# Redesigning a nanobody for a C-type lectin domain protein

The target is a C-type lectin domain-containing protein from Eupercaria, a large group of fishes.

Target sequence: MENGTMQTHHFVPFYCFSLTAVEVKKTWEGALEYCRETHTDLTTLQSDTEQLLTLSEIRHDHITGRVWIGLRFLGDHWLWVNGDPMVYENWRQGDQEHQCPLRKRCGALTKEGHWENWDCGEELHFISLAMRTV

Starting nanobody, the first reference, numbered sequentially along the chain: QVQLQESGGGLVQAGGSLRLSCAASGNTSSIEIMGWYRQAPGKEREFVAGIISDGNTLYADSVKGRFTISRDNAKNTVYLQMNSLKPEDTAVYYCAVIVRLGSDYYEYKMYWGQGTQVTVSS

Co-folded model of the target and the binder:
């Protein structure tokens, strides 16, 4: 247990977590290209904390629909397009559709915070991640 | 700066209930998220539940259906109602708040309470 009072014990590590909800709509591939042209990437979600931060940012920017995230089904599995590990999942409970997707194959985040297999050709707002530091 | 005061921990039998409270004071106007994390001996601190300023919530799978998070914005207080407690819920429970810094370049800072012990006996 750390020494000190509540004031001295509330000091915690920073999350340098630069998320942007991009106000233009793009297909999944278009969104990825947009992010990479600006030296960012489509966001990944590695924890419940990051999930909450992303949802808060979407609501702060008044986005009411689905948004693209960096989730793609390639080969025989879902992956984060930036190479981050798949250590966290938030698919809709009871939904088995994503396990063997025959069509669509891009990941979108709903306003309720669940991941969905979605049509890569639809134009959606998207979440750009510029920086994640510990 | 934000200061957090937790209360409500204790010893309870399996199947029982406890209600944790955490009051935030100081510069509370920039709090985006209030939540609860827990740390059992020999384990890393893990997320339990969080609530956004608009009332939207998120729960860890291990507590879904048993725990309920709520907040009182007028009092800047977050609550965790813990029902159907199991020995596996034994841990130090930490209140946490996340503040959003800046307007154009978002940085998030977490503040932690000192923790309150919850012990669930079988």
């Amino acid at each position: 247990m750390e020494n000190g009072t509540m004031q001295t014990h509330h000091f915690v590590p920073f999350y340098c977590f630069s998320l942007t909800a991009v106000e233009v709509k793009k297909t999944w591939e278009g969104a990825l290209e947009y992010c990479r042209e600006t030296h960012t990437d489509l966001t990944t979600l590695q924890s419940d904390t990051e999930q909450l931060l992303t949802l808060s940012e979407i609501r702060h920017d008044h986005i009411t629909g689905r948004v693209w995230i960096g989730l793609r089904f390639l080969g025989d599995h879902w992956l984060w397009v930036n190479g981050d590990p798949m250590v966290y999942e938030n698919w809709r409970q009871g939904d088995q559709e994503h396990q063997c997707p025959l069509r669509k194959r891009c990941g979108a985040l709903t306003k309720e915070g669940h991941w969905e297999n979605w049509d890569c050709g639809e134009e959606l707002h998207f979440i750009s991640l510029a920086m994640r530091t510990v | 700066q934000v200061q957090l005061q937790e209360s409500g921990g204790g010893l309870v039998q399996a199947g029982g209930s406890l209600r944790l409270s955490c009051a935030a004071s100081g510069n509370t106007s920039s709090i985006e998220i209030m939540g609860w994390y827990r740390q059992a001996p020999g384990k890393e601190r893990e997320f339990v539940a969080g609530i956004i300023s608009d009332g939207n919530t998120l729960y860890a799978d291990s507590v879904k259906g048993r725990f309920t998070i709520s907040r009182d914005n007028a009092k800047n207080t977050v609550y965790l109602q813990m029902n159907s407690l199991k020995p596996e819920d034994t841990a130090v429970y930490y209140c946490a708040v996340i503040v959003r810094l800046g307007s154009d370049y978002y940085e998030y800072k977490m503040y932690w309470g000192q923790g309150t012990q919850v012990t669930v006996s079988s």

Every structure and binding outcome described here comes from computer modelling, not from laboratory measurement.

## D54R/Y105K/Y108Q

This variant, with one replacement in CDR2 and two in CDR3, is a poorer predicted binder, so the reference stayed. In the reference, D54 formed a salt bridge with target R59; R54 put a second positive charge beside it. Y108 had paired with Y15 backbone to backbone, packed on L53 and hydrogen-bonded to E57, but Q108 kept only the L53 packing. K105 gained a salt bridge with E57. The binder also shifted, and Y106 and M110 lost their packing. Repulsion at R59 probably contributed, though the three edits can't be separated.

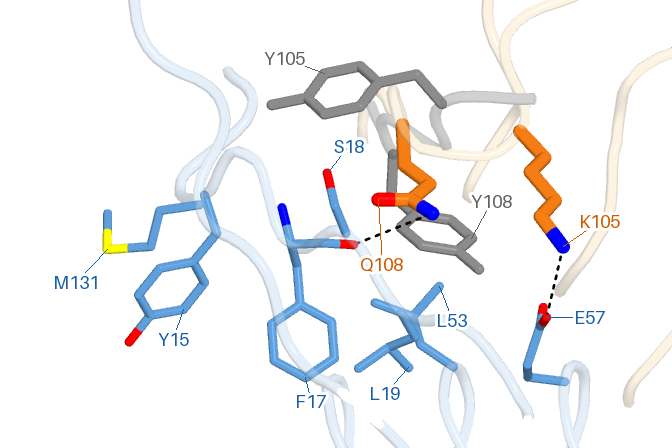
Close-up of Y108Q and Y105K, with old side chains gray, new ones orange and target residues such as Y15, L53 and E57 blue. The close-ups each come from a single predicted structure, whose polar contacts are dashed; some don't hold up in repeat predictions, and the text doesn't count them.

## E32T/G50R/L58I

With replacements in CDR1 and CDR2, this variant is far inferior by the score, and the reference was kept. E32 had hydrogen-bonded to target S56, G50 had only grazed L52, and L58 had packed on D48, Q51 and L52. The model offered no placement of the variant reliable enough to show what replaced those contacts. Arginine is much larger than glycine and brings a charge near a leucine, which may have been part of the trouble.

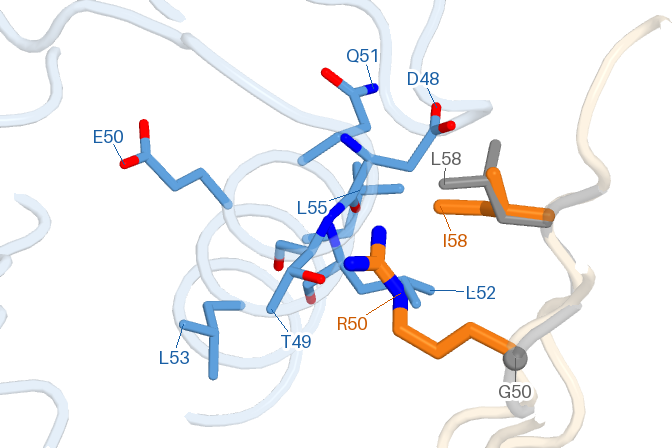
Close-up of L58I and G50R, the variant laid onto the earlier design's pose, near target D48, Q51 and L52.

## R100I/Y108N

These two CDR3 replacements are expected to hurt binding badly, and the reference did not change. R100 had formed a salt bridge with target E57 and both packed on and hydrogen-bonded to H60. Y108 had joined Y15, L53 and E57. Isoleucine can't carry the arginine's charge, and asparagine lacks the tyrosine's aromatic ring; either loss could plausibly matter. With no trustworthy pose for the variant, its new contacts can't be read.

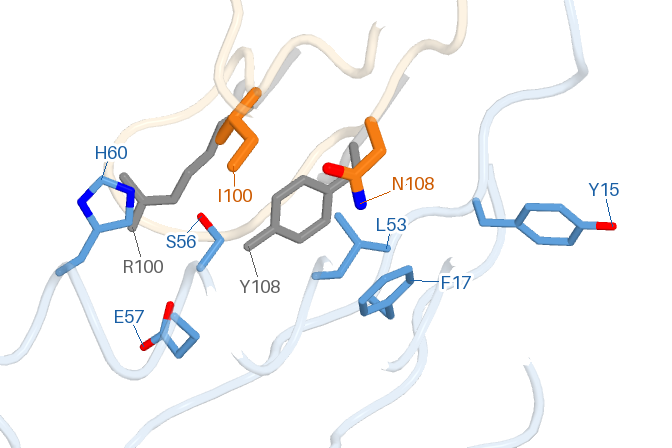
Close-up of Y108N and R100I near target Y15, L53, E57 and H60.

## I52F/L58P/Y106N

Two CDR2 replacements and one in CDR3 left predicted affinity about level, so the reference stood. F52 still packed on target L52 and S56, but exchanged L55 for R59. P58 kept L52 and lost D48 and Q51. N106 held its packing on E57 and added a hydrogen bond there, as a polar side chain can. The binder moved somewhat, and I33 lost its hold on L53. The gains and losses may have roughly cancelled.

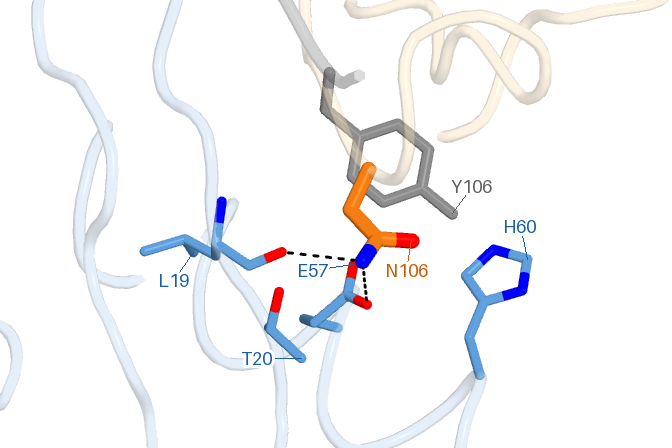
Close-up of Y106N near target L19, E57 and H60.

## Y108T/Y111F

This pair of CDR3 replacements is predicted to be harmful, and the reference was retained. T108 still packed on target L53, and its side chain hydrogen-bonded to the backbone of Y15, but the contact with E57 was gone. Residue 111 had no steady target contact either before or after. I52 also lost its packing on L52 and L55. Threonine is much smaller than tyrosine and has no ring, which probably left position 108 with less to offer.

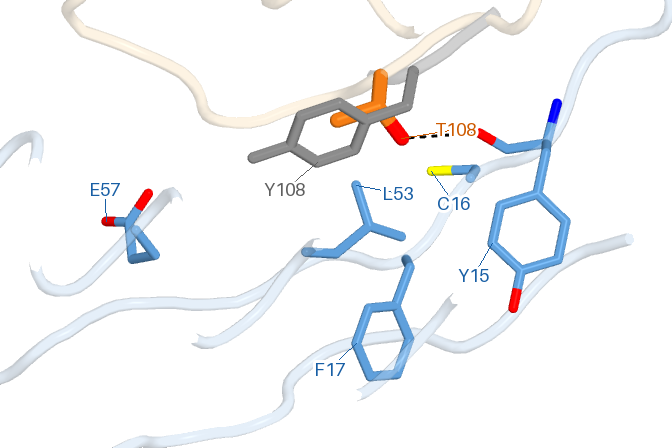
Close-up of Y108T near target Y15, L53 and E57.

## Y105Q/M110V

Both replacements sit in CDR3, and together they are predicted to be harmless but no improvement, so the reference remained. Position 105 touched nothing steadily with either residue. M110 had packed on target Y15; V110 instead paired with P13 backbone to backbone. The framework residue W112 lost its packing on V12. One contact was traded for another, in keeping with a level result.

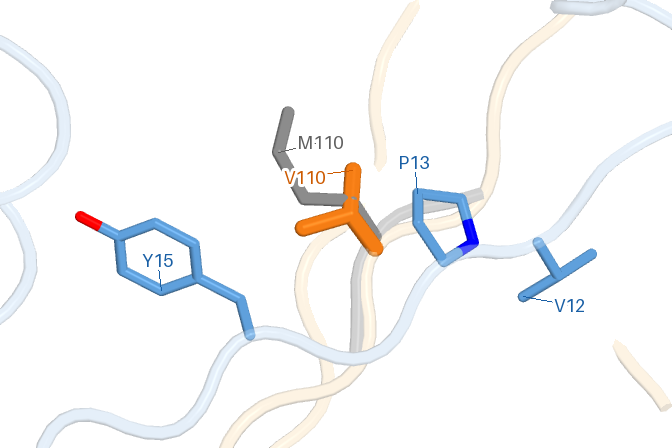
Close-up of M110V near target V12, P13 and Y15.

## I52L/I98V/R100Q

This variant, with one CDR2 and two CDR3 replacements, is a much poorer predicted binder, and the reference held. I52 had packed on target L52, L55 and S56, and I98 on L53, while R100 had bridged to E57 and contacted H60. Leucine and valine are both still greasy, whereas glutamine gives up the arginine's charge, so the change at 100 is the natural suspect. The variant had no dependable pose to confirm that.

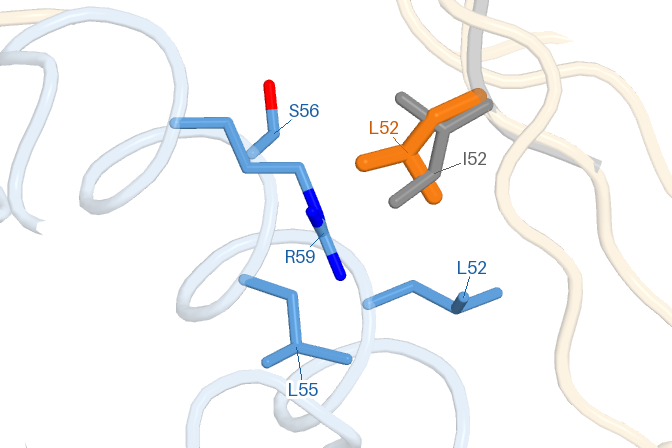
Close-up of I52L near target L52, L55, S56 and R59.

## D54Y/Y108L

Predicted affinity neither rose nor fell appreciably with these replacements in CDR2 and CDR3, and the reference stayed in place. Y54 gave up the salt bridge with target R59 but packed on R59 and H60. L108 lost its links to Y15 and E57 and kept L53, where a greasy side chain suits a leucine. The binder shifted: N56 gained a hydrogen bond to R59 and E107 packed on F14, while R100 lost its salt bridge with E57 and M110 its packing on Y15.

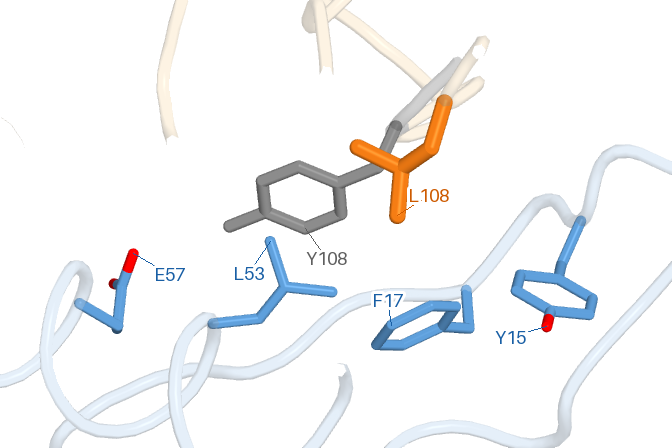
Close-up of Y108L near target Y15, F17, L53 and E57.

## L58F/R100Q/Y106F

One CDR2 and two CDR3 replacements made this variant far inferior by the score, so the reference was unchanged. L58 had packed on target D48, Q51 and L52, R100 had bridged to E57, and Y106 had packed on E57. Glutamine again removed the positive charge facing E57, a likely but unproven contributor. The variant's predicted placement was too uncertain for its contacts to be described.

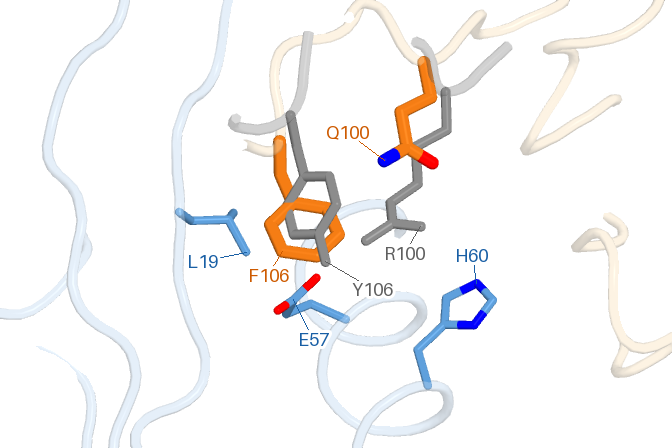
Close-up of Y106F and R100Q near target L19, E57 and H60.

## E32K/I52L

This variant, with replacements in CDR1 and CDR2, is a better predicted binder and became the new reference. E32 had hydrogen-bonded to target S56; K32 made only light contact with S56 and E57. L52 packed on the same L52, L55 and S56 as isoleucine had. The pose moved, Y108 began packing on F17, and R100 let go of H60. Swapping a negative charge for a positive one near acidic E57 should ease repulsion, which may explain some of the gain.

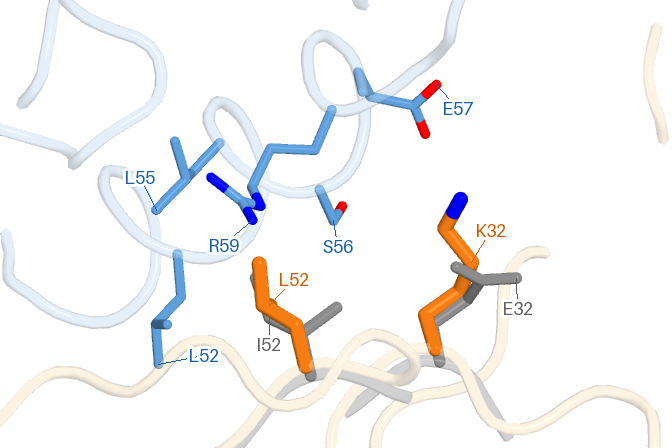
Close-up of I52L and E32K near target L52, L55, S56 and E57.

## Y105P/E107I

These CDR3 replacements are predicted to be harmless, with no clear gain, and the K32/L52 reference was kept. Y105 had only brushed target S18, while P105 packed on it. E107 had packed on C16; I107 made just glancing contact with Y15 and F17. M110 also picked up a backbone-to-backbone hydrogen bond with P13. The changes were modest and pulled in both directions.

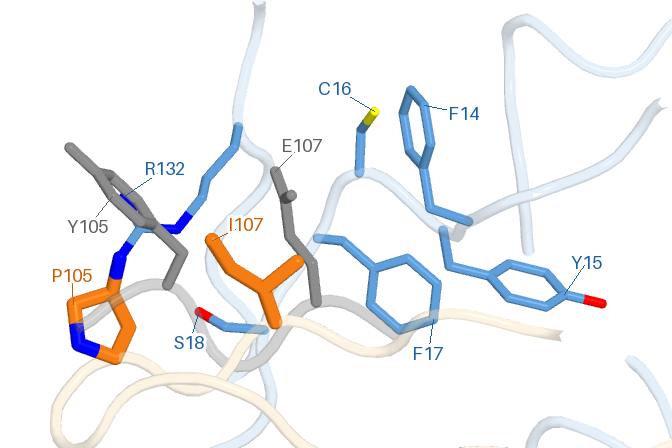
Close-up of E107I and Y105P near target C16, F17 and S18.

## I33V/N56F/V99L

With one replacement in each CDR, this variant is superior by the score and became the reference. V33 kept the packing on target L52 and L53, and position 99 had no steady contact with either residue. The visible change was at 56: asparagine had packed only on R59, while F56 reached L52, L55, R59 and E112. A large aromatic side chain suits those leucines, a plausible source of the gain, though the edits were not tested singly. The pose shifted and Y108 lost its backbone pairing with Y15.

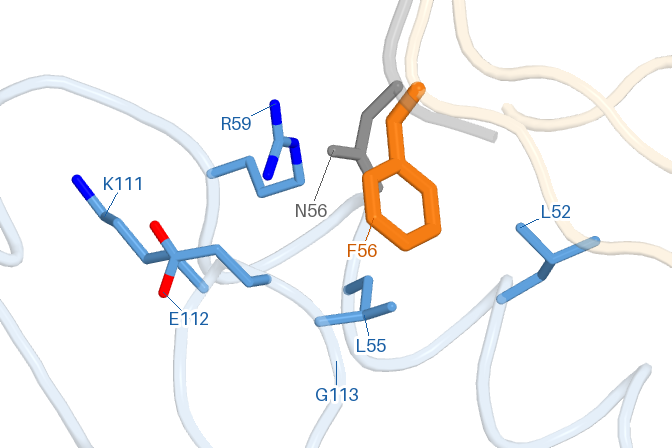
Close-up of N56F near target L52, L55, R59 and E112.

## F56L/L99V/Y105P

This variant, changed in CDR2 and CDR3, scored about level with the reference, which was not replaced. L56 still packed on target L55, R59 and E112 but lost L52. V99, like L99, touched nothing steadily, and P105 packed on R132. Elsewhere, D54 added packing on R59, and Y106 packed on S18 and hydrogen-bonded to the backbone of L19. Leucine is also hydrophobic, which may be why position 56 accepted it.

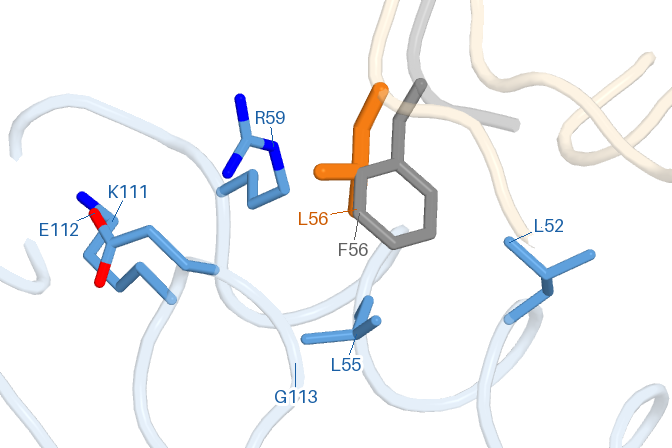
Close-up of F56L near target L52, L55, R59 and E112.

## D54S/L58M/Y106V

Two CDR2 replacements and one in CDR3 are together expected to hurt, and the reference stayed. S54 barely met target R59, where D54 had formed a salt bridge; serine has no charge to offer. M58 packed on the same D48, Q51 and L52 as leucine. Y106 had lightly touched F17, S18, L19 and E57, and V106 reached only the first two. K32 also lost a salt bridge with E57. Weaker charge pairing is a reasonable explanation.

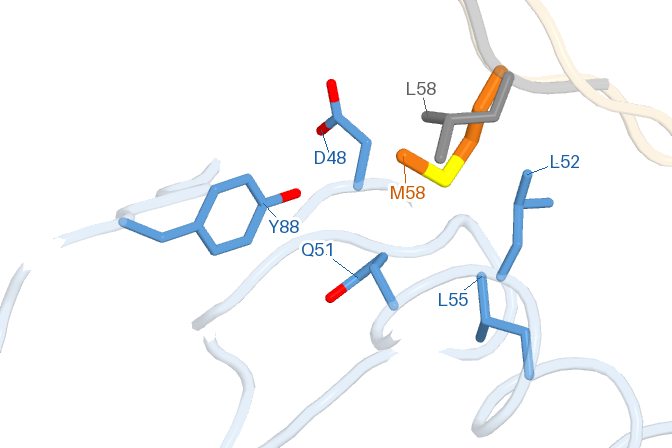
Close-up of L58M near target D48, Q51 and L52.

## L58F/Y108V

Predicted affinity fell with this pair, one in CDR2 and one in CDR3, so the reference was retained. F58 preserved the packing on target D48, Q51 and L52. Y108 had packed on F17, L19, L53 and E57 and hydrogen-bonded to E57, but V108 kept only L53, probably because it is so much smaller. K32, V33 and F56 each lost a contact too, so position 108 may not account for everything.

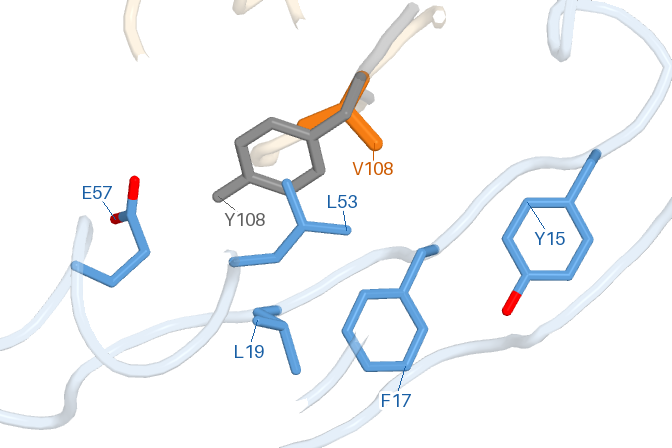
Close-up of Y108V near target F17, L19, L53 and E57.

## S103G/Y105P/E107I

All three replacements lie in CDR3, and the variant is a better predicted binder, so it became the reference. Position 103 had no steady contact before or after. P105 lightly touched target S18, L19, T20 and A130, and I107 grazed F17. Y106 gained a hydrogen bond from its backbone to S18, M110 packed on T49, and K109 lost F14. P105 and I107 had been neutral in an earlier reference, so either G103 or the changed surroundings may matter; the contacts don't settle it.

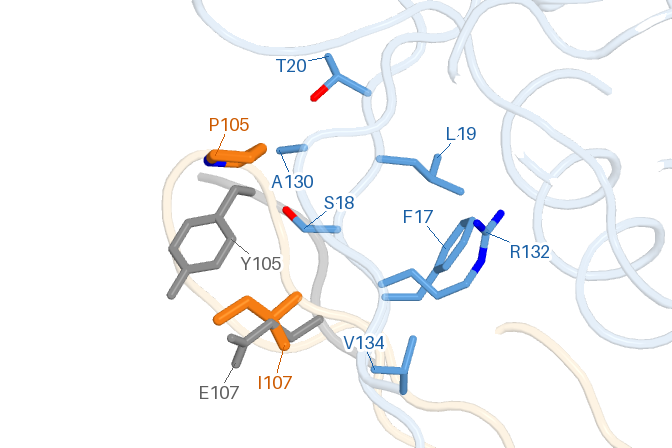
Close-up of Y105P and E107I near target F17, S18, L19 and A130.

## L58E/Y106H/Y108F

This variant, altered in CDR2 and CDR3, is predicted to bind about as well as the reference, which stood. E58 placed a negative charge near target D48, yet still packed on L52 and hydrogen-bonded to Y88. H106 kept the backbone bond to S18. F108 held the backbone pairing with F17 and all the packing, losing only the hydrogen bond to E57, as expected without tyrosine's hydroxyl. K109 regained F14, while R100 lost its salt bridge with E57.

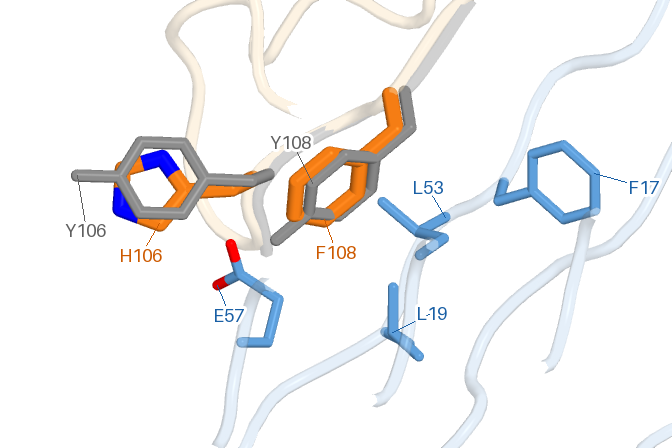
Close-up of Y108F and Y106H near target F17, L19, L53 and E57.

## K32H/Y106R

These replacements, in CDR1 and CDR3, make a poorer predicted binder, and the reference was not displaced. H32 packed on and hydrogen-bonded to target S56 but lost lysine's salt bridge with E57. R106 formed its own salt bridge with E57, kept the backbone bond to S18 and added a backbone pairing with L19. L52 lost its packing on L55. With E57 still paired, the contacts don't fully explain the drop.

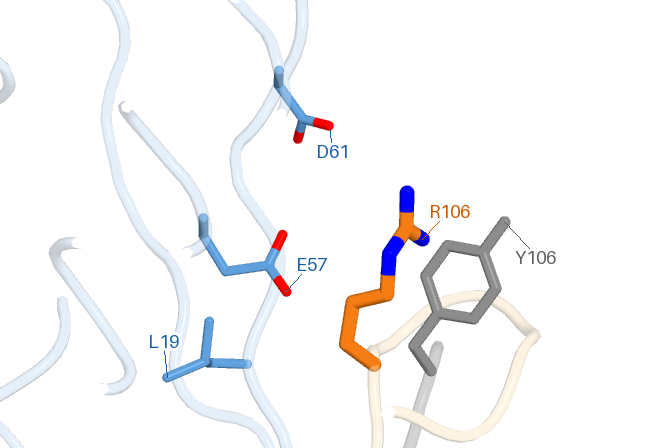
Close-up of Y106R near target L19, E57 and D61.

## The best design

The best design overall is the S103G/Y105P/E107I variant, which also carries E32K, I52L, I33V, N56F and V99L from earlier rounds. It is a far better predicted binder than the starting nanobody.

Final sequence: QVQLQESGGGLVQAGGSLRLSCAASGNTSSIKVMGWYRQAPGKEREFVAGILSDGFTLYADSVKGRFTISRDNAKNTVYLQMNSLKPEDTAVYYCAVILRLGGDPYIYKMYWGQGTQVTVSS

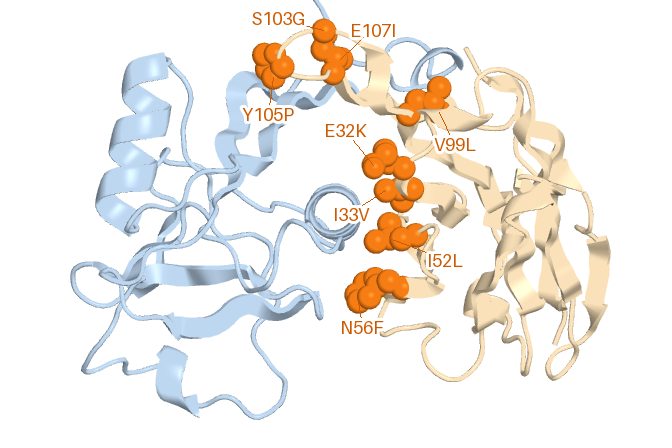
The whole final complex, target pale blue and binder pale orange, with side chains that differ from the start as orange spheres.

## What this target wants from a binder

The predictions favor a greasy CDR1 and CDR2 surface against target L52, L53 and L55. Valine at 33, leucine at 52 and phenylalanine at 56 all appear in the best design, and leucine at 56 did about as well. Position 58 is less clear: leucine was kept, but proline and glutamate were tolerated in company.

Charge matters around this patch. Acidic E57 favors positive partners, with lysine at 32 and arginine at 100. Every variant that replaced R100 fared far worse, always alongside other edits, although losing its salt bridge through a shift in pose was sometimes tolerated. R59 favors aspartate at 54; arginine and serine there came with losses, while tyrosine held level.

At 108, the predictions favor a large hydrophobic side chain: tyrosine was kept, and phenylalanine and leucine held level. Glutamine, asparagine, threonine and valine all appeared in poorer variants and are best avoided. Proline at 105 looks safe, and lysine there came with a loss. Since most edits were tested together, these are leanings rather than rules.